The target is 2-amino-4-hydroxy-6-hydroxymethyldihydropteridine pyrophosphokinase from Pseudomonadota.

Target sequence: MPQILLSLGSNIEPERNLRLAVRALREQFGQLSLSPVYRTPAVGFDGPSFLNLVAACQSGQSAAAIGKRLKALEDELGRSRGGAKFSSRSIDIDLLTYGDLCAGQGGPNIPRDEILRYAFVLKPLADLVGGQRHPCLKKTYAELWQAFGVTQEPSPVSFDWTGL

Starting minibinder: MSEEEKLALKEEEFRKFIRRFPGVYEKYMSMESLERLVRLIFGADGDEEIARRLIEFVRREREAYLRRKR

A model of the two together, with the target as the first chain:
């Protein structure tokens, strides 16, 4: 079964909404490995800080089926519609990778460009699976993070997963 | 393979890379960070002169990209 990597983020009641998202993901995908949770200032708009993490699990579903399921879950958990890409959101759940799939242009957007675009994706990814290689680049996520460099790094925060 | 041929291949590889992963050009990534990523991803043959020339190419391509983005 392919390993999948998921990005989770929220800036509306993020402790509550991330706990709800992780519970729902465990119900749907089973065992879930979680990175540390990171706080990031809102970028590109006025708004509360985000909490972000990366999760790993295995799934026999296709990347397309997983994408539809994650979108349905976002809708169920109250994702705000019509906002800017970095606007306030109750929950955002994205499929980052699907096994070793390196899709070209014209295929699914997997692996996601966000891995190389945002520290709030790459940092938790490197913490969770730093020894694994990016499917297209053949460099480990730890190597990519070390080279990445940012003026404002995500800050780790303690997060309560008890009761899940 | 000559140095010019090696550089041309690296430039073509970088163009394919950036079309797929344009996020590395964003203004919040410093040029120093981009240079480190370019050396990590494309500098595996250890030829420092090729790496330096590729980085100059990348710098110019990124500047053009950022000028088009308003």
């Amino acid at each position: 079964m392919p390993q999948i990597l998921l990005s989770l983020g929220s800036n509306i009641e993020p402790e509550r909404n991330l706990r709800l998202a992780v519970r729902a993901l465990r119900e749907q995908f089973g065992q879930l490995s979680l990175s540390p949770v990171y706080r990031t200032p809102a970028v590109g708009f006025d708004g509360p800080s985000f909490l972000n993490l990366v999760a790993a699990c295995q799934s026999g579903q296709s990347a397309a089926a997983i994408g539809k399921r994650l979108k349905a879950l976002e809708d169920e958990l109250g994702r705000s519609r019509g906002g800017a890409k970095f606007s306030s959101r109750s929950i955002d759940i994205d499929l980052l990778t699907y096994g070793d799939l390196c899709a070209g242009q014209g295929g699914p957007n997997i692996p996601r460009d966000e891995i190389l675009r945002y520290a709030f994706v790459l940092k938790p990814l490197a913490d969770l699976v730093g020894g694994q290689r990016h499917p297209c680049l053949k460099k480990t996520y730890a190597e990519l993070w070390q080279a990445f460099g940012v003026t404002q790094e995500p800050s780790p925060v303690s997060f309560d997963w008890t009761g899940l | 393979m000559s140095e010019e041929e090696k550089l041309a291949l690296k430039e073509e590889e970088f163009r394919k890379f950036i079309r797929r992963f344009p996020g590395v050009y964003e203004k919040y990534m410093s040029m120093e960070s981009l240079e480190r990523l370019v050396r990590l991803i494309f500098g595996a043959d250890g030829d420092e002169e090729i790496a330096r020339r590729l980085i100059e190419f990348v710098r110019r391509e990124r500047e053009a990209y950022l000028r088009r983005k308003r």

All structures and binding outcomes here are computed, and none has been checked by experiment.

The first variant makes three substitutions in the binder: Y to F at position 28, S to L at position 33 and R to M at position 36. Y28, in a loop, rests against target Y118. In helix 2, S33 and R36 pack against target F148 and A147, respectively, and hydrogen-bond to the target backbone from A147 to G149. Predicted affinity decreases sharply, and the starting design remains the running best. No reliable bound arrangement emerges. Leucine and methionine side chains cannot supply those hydrogen bonds, which may contribute, but the three effects cannot be separated.

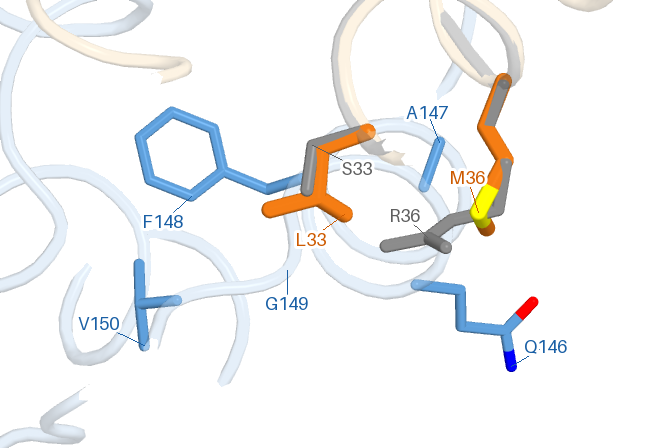
S to L at position 33 and R to M at position 36, overlaid on the earlier pose, with old side chains gray, new ones orange and target Q146 to V150 blue. These views use one predicted model apiece and draw its polar contacts as dashes; the text follows the consensus of the predictions, so the two can differ.

S to A at position 33 is tried alone, removing the hydroxyl of a serine that bonds to the backbone of target F148 and G149. Predicted affinity is essentially unchanged, and the substitution is not kept. A33 still packs against target F148, so the serine's hydrogen bonds appear dispensable. Such bonds often do little more than replace those made with water.

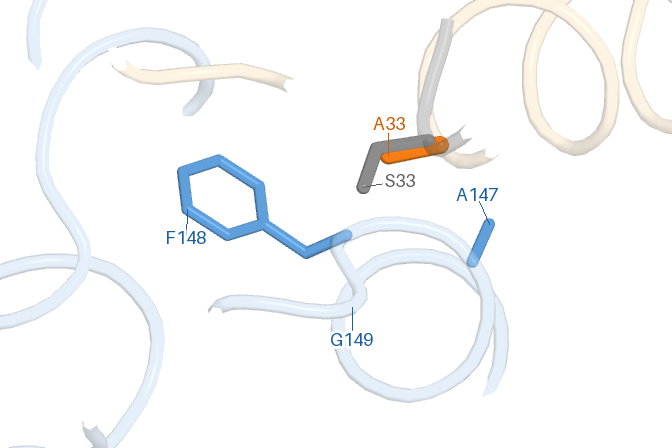
S to A at position 33, beside target A147, F148 and G149.

The next variant combines L to V at position 40, G to L at position 43 and K to R at position 69. L40, in helix 2, lies against target K139, E143 and L144; loop residue G43 has no lasting contact; and K69, in helix 3, sits near the similarly charged target R117. The combination is computed to be strongly unfavorable. V40 touches target A147 instead and bonds through its backbone to target K139, while neither L43 nor R69 engages steadily. Binder E26, Y28 and M29 lose their packing as K27 gains contacts, suggesting a broad shift of the interface that cannot be assigned to one substitution.

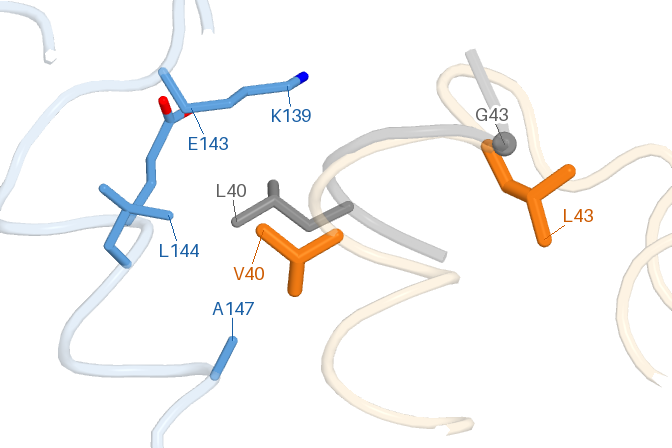
L to V at position 40 and G to L at position 43, with target K139, E143, L144 and A147.

Y to L at position 28, L to F at position 40 and I to R at position 41 come together. Y28 contacts target Y118, L40 covers the patch around target L144, and its helix 2 neighbor I41 meets target L137. A large decrease in predicted affinity follows, and the binder cannot be placed with confidence. A bulky ring and a new charge may both disturb the packing of helix 2, although the change in the loop could also matter.

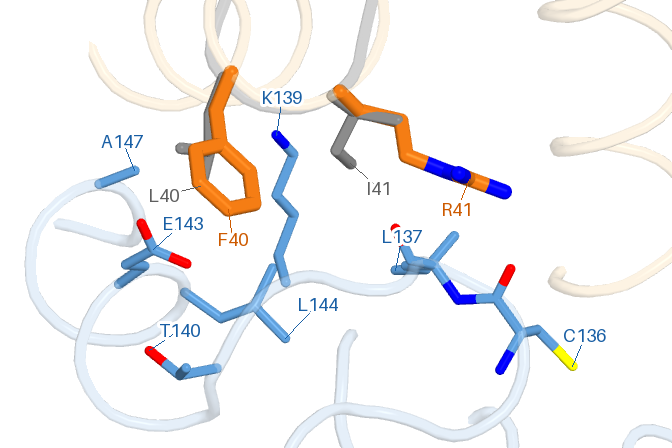
L to F at position 40 and I to R at position 41, overlaid on the earlier pose near target L137, K139, E143 and L144.

L to A at position 37 shortens a helix 2 side chain that leans on target A147. This is computed to be highly unfavorable, leaving no well-defined complex. The leucine probably fills space that alanine cannot, either against the target or within the binder's own fold.

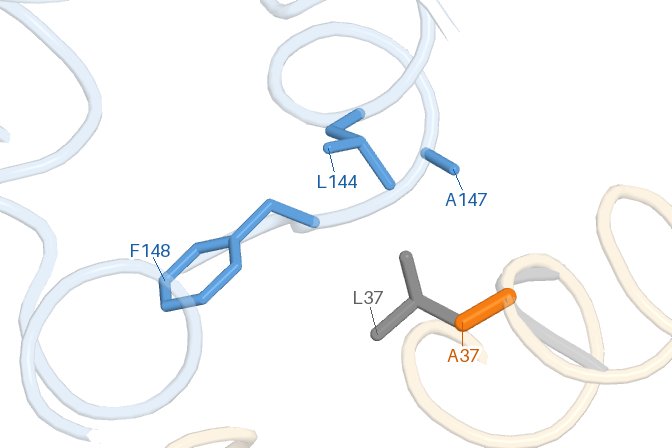
L to A at position 37, overlaid on the earlier pose beside target L144, A147 and F148.

I to V at position 41 trims one carbon from the side chain that meets target L137. Predicted affinity decreases. V41 still reaches that leucine, but binder L37 loses its packing against target A147. The smaller side chain may let helix 2 settle differently, with a cost one turn away.

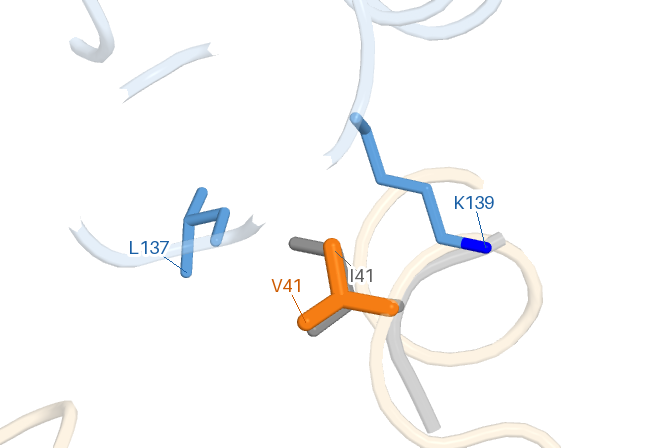
I to V at position 41, with target L137 and K139.

The same contact with target L137 is altered by I to K at position 41. Here predicted affinity falls steeply, and the binding geometry becomes uncertain. Lysine brings a positive charge to a nonpolar contact near target K139. Together with the valine result, this suggests that both the size and the hydrophobicity of isoleucine count.

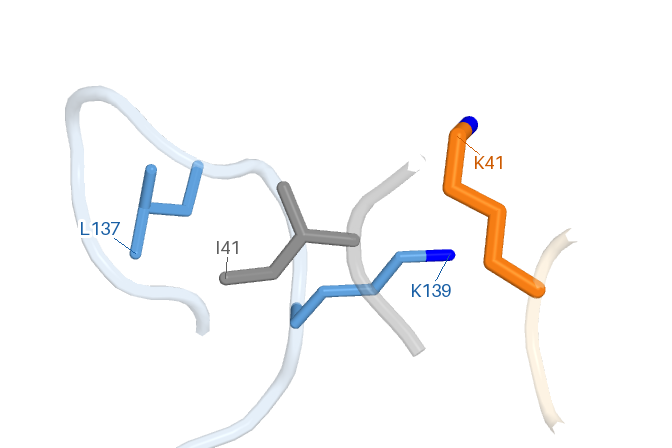
I to K at position 41, overlaid on the earlier pose near target L137 and K139.

Another variant carries G to N at position 23, M to F at position 29 and L to K at position 40. In the loop, the G23 backbone bonds to target D113 and M29 touches target F148, while L40 meets target K139, E143 and L144. The set is computed to be very unfavorable, and no trustworthy contacts can be read from it. Asparagine may restrict a turn that suits glycine, and lysine may spoil nonpolar packing, but neither is tested alone.

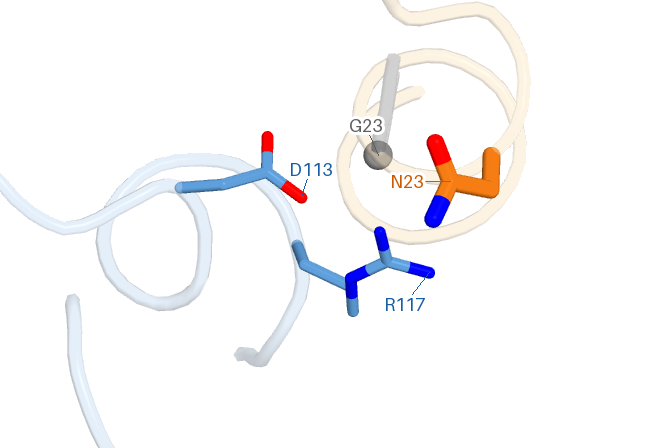
G to N at position 23, overlaid on the earlier pose beside target D113 and R117.

F to Y at position 21 adds a hydroxyl to a loop residue nestled against target L116, H134 and C136. The substitution is computed to be unfavorable. Y21 contacts target D113 and L116 but leaves H134 and C136, and the bond from binder G23 to target D113 disappears. The site seems unable to accommodate the hydroxyl without moving the ring and the adjoining loop.

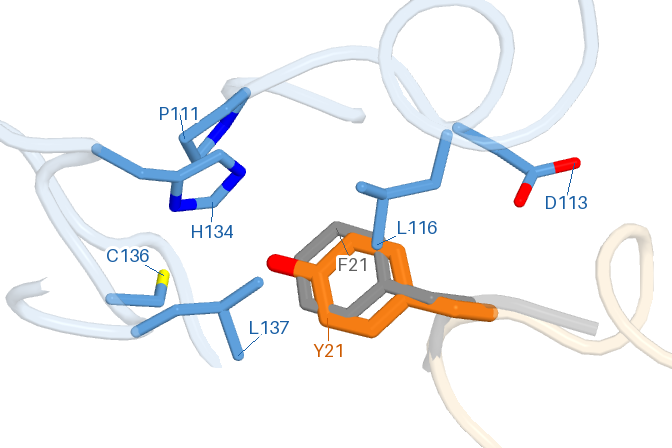
F to Y at position 21, among target D113, L116, H134 and C136.

R to L at position 19 is combined with S to W at position 33 and L to Y at position 37. R19, in helix 1, bonds through its backbone to target Q105; S33 and L37 face target A147 to G149. Predicted affinity decreases greatly, with no convincing docking arrangement. Two large aromatic groups may crowd this face of helix 2, though their share of the loss is unknown.

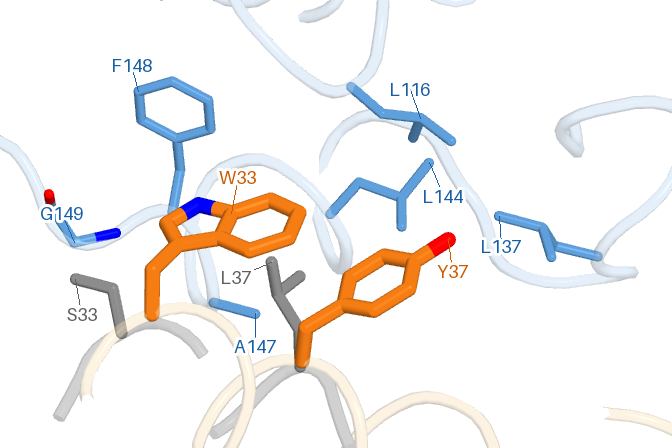
S to W at position 33 and L to Y at position 37, with target L144, A147, F148 and G149.

L to I at position 40 moves the branch point of the side chain lying against target K139, E143 and L144. The result is a steep drop in predicted affinity and an unresolved binding mode. Size and hydrophobicity hardly change, so shape is the likely cause: isoleucine branches next to the backbone and may fit both the helix and the patch less well.

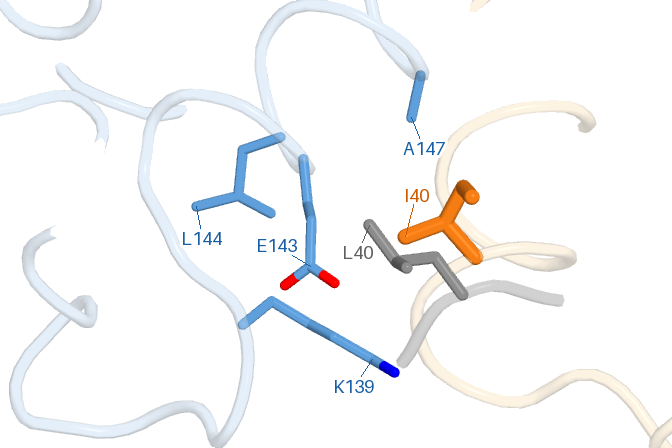
L to I at position 40, facing target K139, E143, L144 and A147.

The starting design next receives Y to Q at position 25, E to D at position 26 and S to A at position 33. In the loop, Y25 has no persistent target contact, and E26 both packs and forms a salt bridge with target R117. S33 bonds to the backbone of target F148 and G149. Predicted affinity increases, and this variant becomes the running best, carrying all three substitutions forward.

D26 keeps the salt bridge, Q25 makes no steady contact, and A33 only grazes target F148. Binder R36 picks up bonds to the backbone of target F148 and G149, and the G23 backbone gains one to target R117, while binder M29 and L37 lose packing. Since A33 alone is neutral, the gain probably involves the loop substitutions, separately or in concert with it.

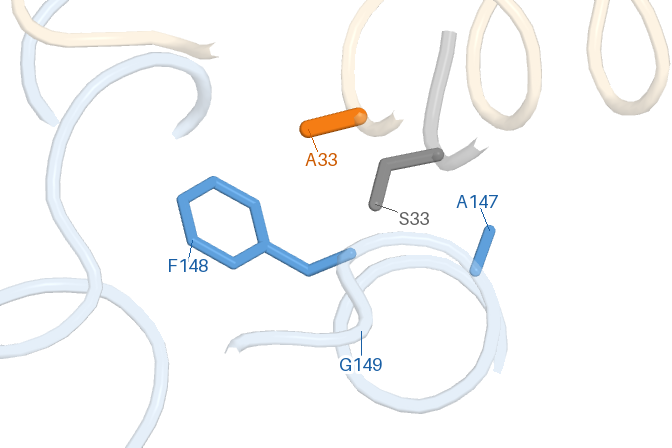
S to A at position 33, shown with target A147, F148 and G149.

On this background come F to M at position 17, R to Q at position 36 and L to A at position 40. F17, in helix 1, contacts target L116 and L137; R36 bonds to the target backbone from A147 to G149; and L40 now touches target A147 as well as its earlier partners. The variant is computed to be far less favorable than the running best and has no dependable bound structure. Shortening both helix 2 side chains plausibly removes hydrogen bonding and packing at once, though position 17 may contribute.

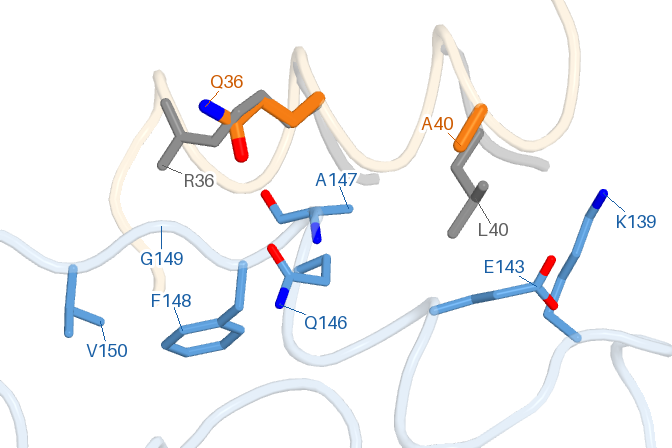
L to A at position 40 and R to Q at position 36, overlaid on the earlier pose near target K139, E143 and Q146 to V150.

L to W at position 40 replaces the leucine against target K139, E143, L144 and A147 with an indole ring. Predicted affinity decreases sharply, and the binder's placement is uncertain. Tryptophan is presumably too large. As with isoleucine, hydrophobic character seems insufficient without leucine's shape.

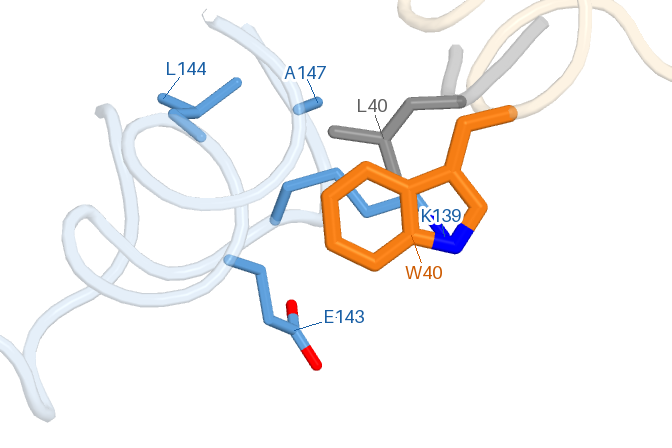
L to W at position 40, beside target K139, E143, L144 and A147.

F to L at position 21 removes the ring that contacts target D113, L116, H134 and C136 in the running best. It is computed to be strongly unfavorable, yielding no credible complex. Leucine probably cannot reproduce the broad, flat contact. Given the tyrosine result, the site appears to prefer a plain phenyl ring.

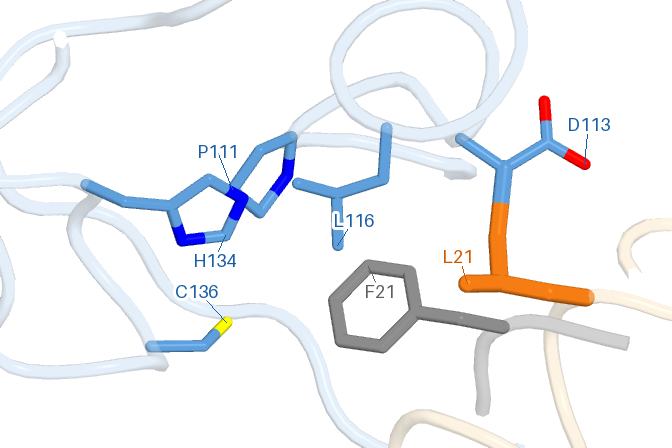
F to L at position 21, among target P111, D113, L116, H134 and C136.

F to L at position 17 makes the same exchange in helix 1, where the ring rests on target L116 and L137. This is computed to be favorable, and L17 joins the running best. The leucine only brushes target L137, but binder F21 gains packing with target P111, binder P22 with target D113, and binder M29 with target F148. The bond from G23 to target R117 and the contact of L40 with target A147 are lost. Less bulk at position 17 may allow the neighboring loop to seat more closely.

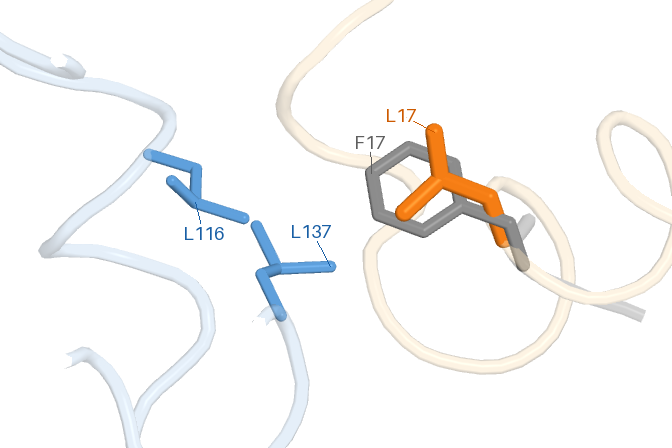
F to L at position 17, with target L116 and L137.

D to Y at position 26, R to M at position 36 and L to G at position 37 are then applied together. D26 pairs with target R117, R36 bonds to the backbone of target A147 and F148, and L37 lightly touches target L144 and A147. Predicted affinity drops far below that of the running best, and no clear binding mode remains. The new side chains cannot make the old polar interactions, and glycine tends to weaken a helix. The earlier alanine result suggests that losing L37 could be enough.

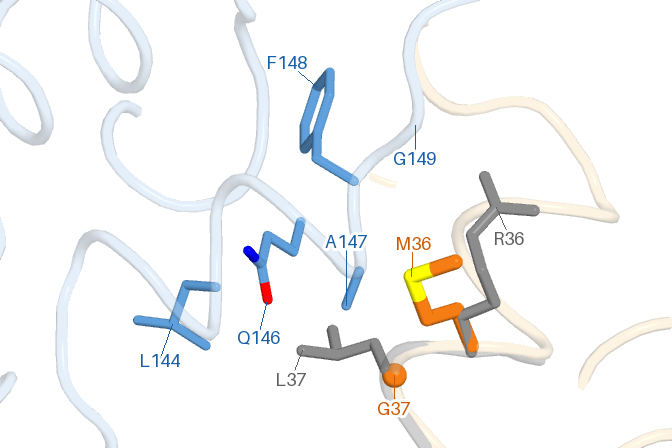
R to M at position 36 and L to G at position 37, overlaid on the earlier pose near target L144 and Q146 to G149.

A further variant has V to L at position 24, D to E at position 26 and L to K at position 40. Loop residue V24 contacts target L116, D26 pairs with target R117, and L40 lies against target K139, E143 and L144. The combination is computed to be highly unfavorable, with no reliable placement on the target. Glutamate forms the salt bridge in the starting design, so lysine at the sensitive position 40 is a likelier cause, although crowding by L24 cannot be excluded.

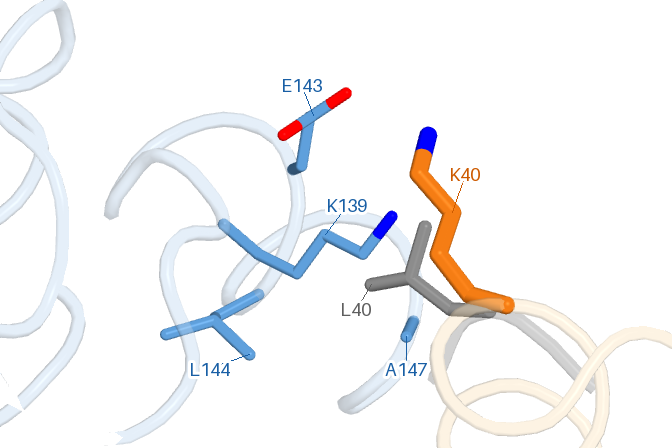
L to K at position 40, overlaid on the earlier pose beside target K139, E143, L144 and A147.

The best design overall carries F to L at position 17, Y to Q at position 25, E to D at position 26 and S to A at position 33. Its interface is modelled with confidence, and its predicted affinity is much higher than that of the start.

Final sequence: MSEEEKLALKEEEFRKLIRRFPGVQDKYMSMEALERLVRLIFGADGDEEIARRLIEFVRREREAYLRRKR

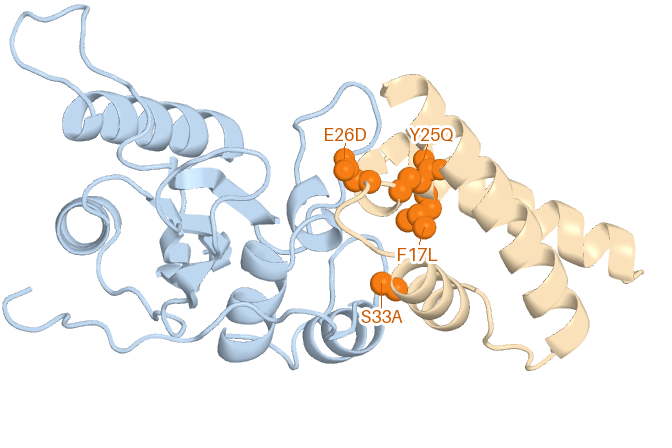
The whole final complex, with the target pale blue, the binder pale orange and the side chains that differ from the start as orange spheres.

The predictions favor a binder with closely fitted nonpolar side chains. Position 21 is best served by phenylalanine against target L116, H134 and C136, position 40 by leucine against target K139, E143 and L144, and position 41 by isoleucine against target L137. Leucine is worth keeping at position 37 despite its light contact. At position 17, leucine is preferred to phenylalanine, and a small residue suffices at position 33.

Around these, the favored model keeps binder R20 bonded to target N109 and the backbone of A103, I110 and P111, binder G23 bonded to target D113, an acidic residue at position 26 paired with target R117, and binder R36 bonded to the backbone of target A147 and F148. Binder V24, Y28 and M29 cover target L116, Y118 and F148, respectively. None of these binder positions is varied alone, so their importance is inferred from their contacts. The predictions argue against a positive charge or a shorter side chain at position 41, truncation at position 37, a hydroxyl or loss of the ring at position 21, and even a modest change of shape at position 40.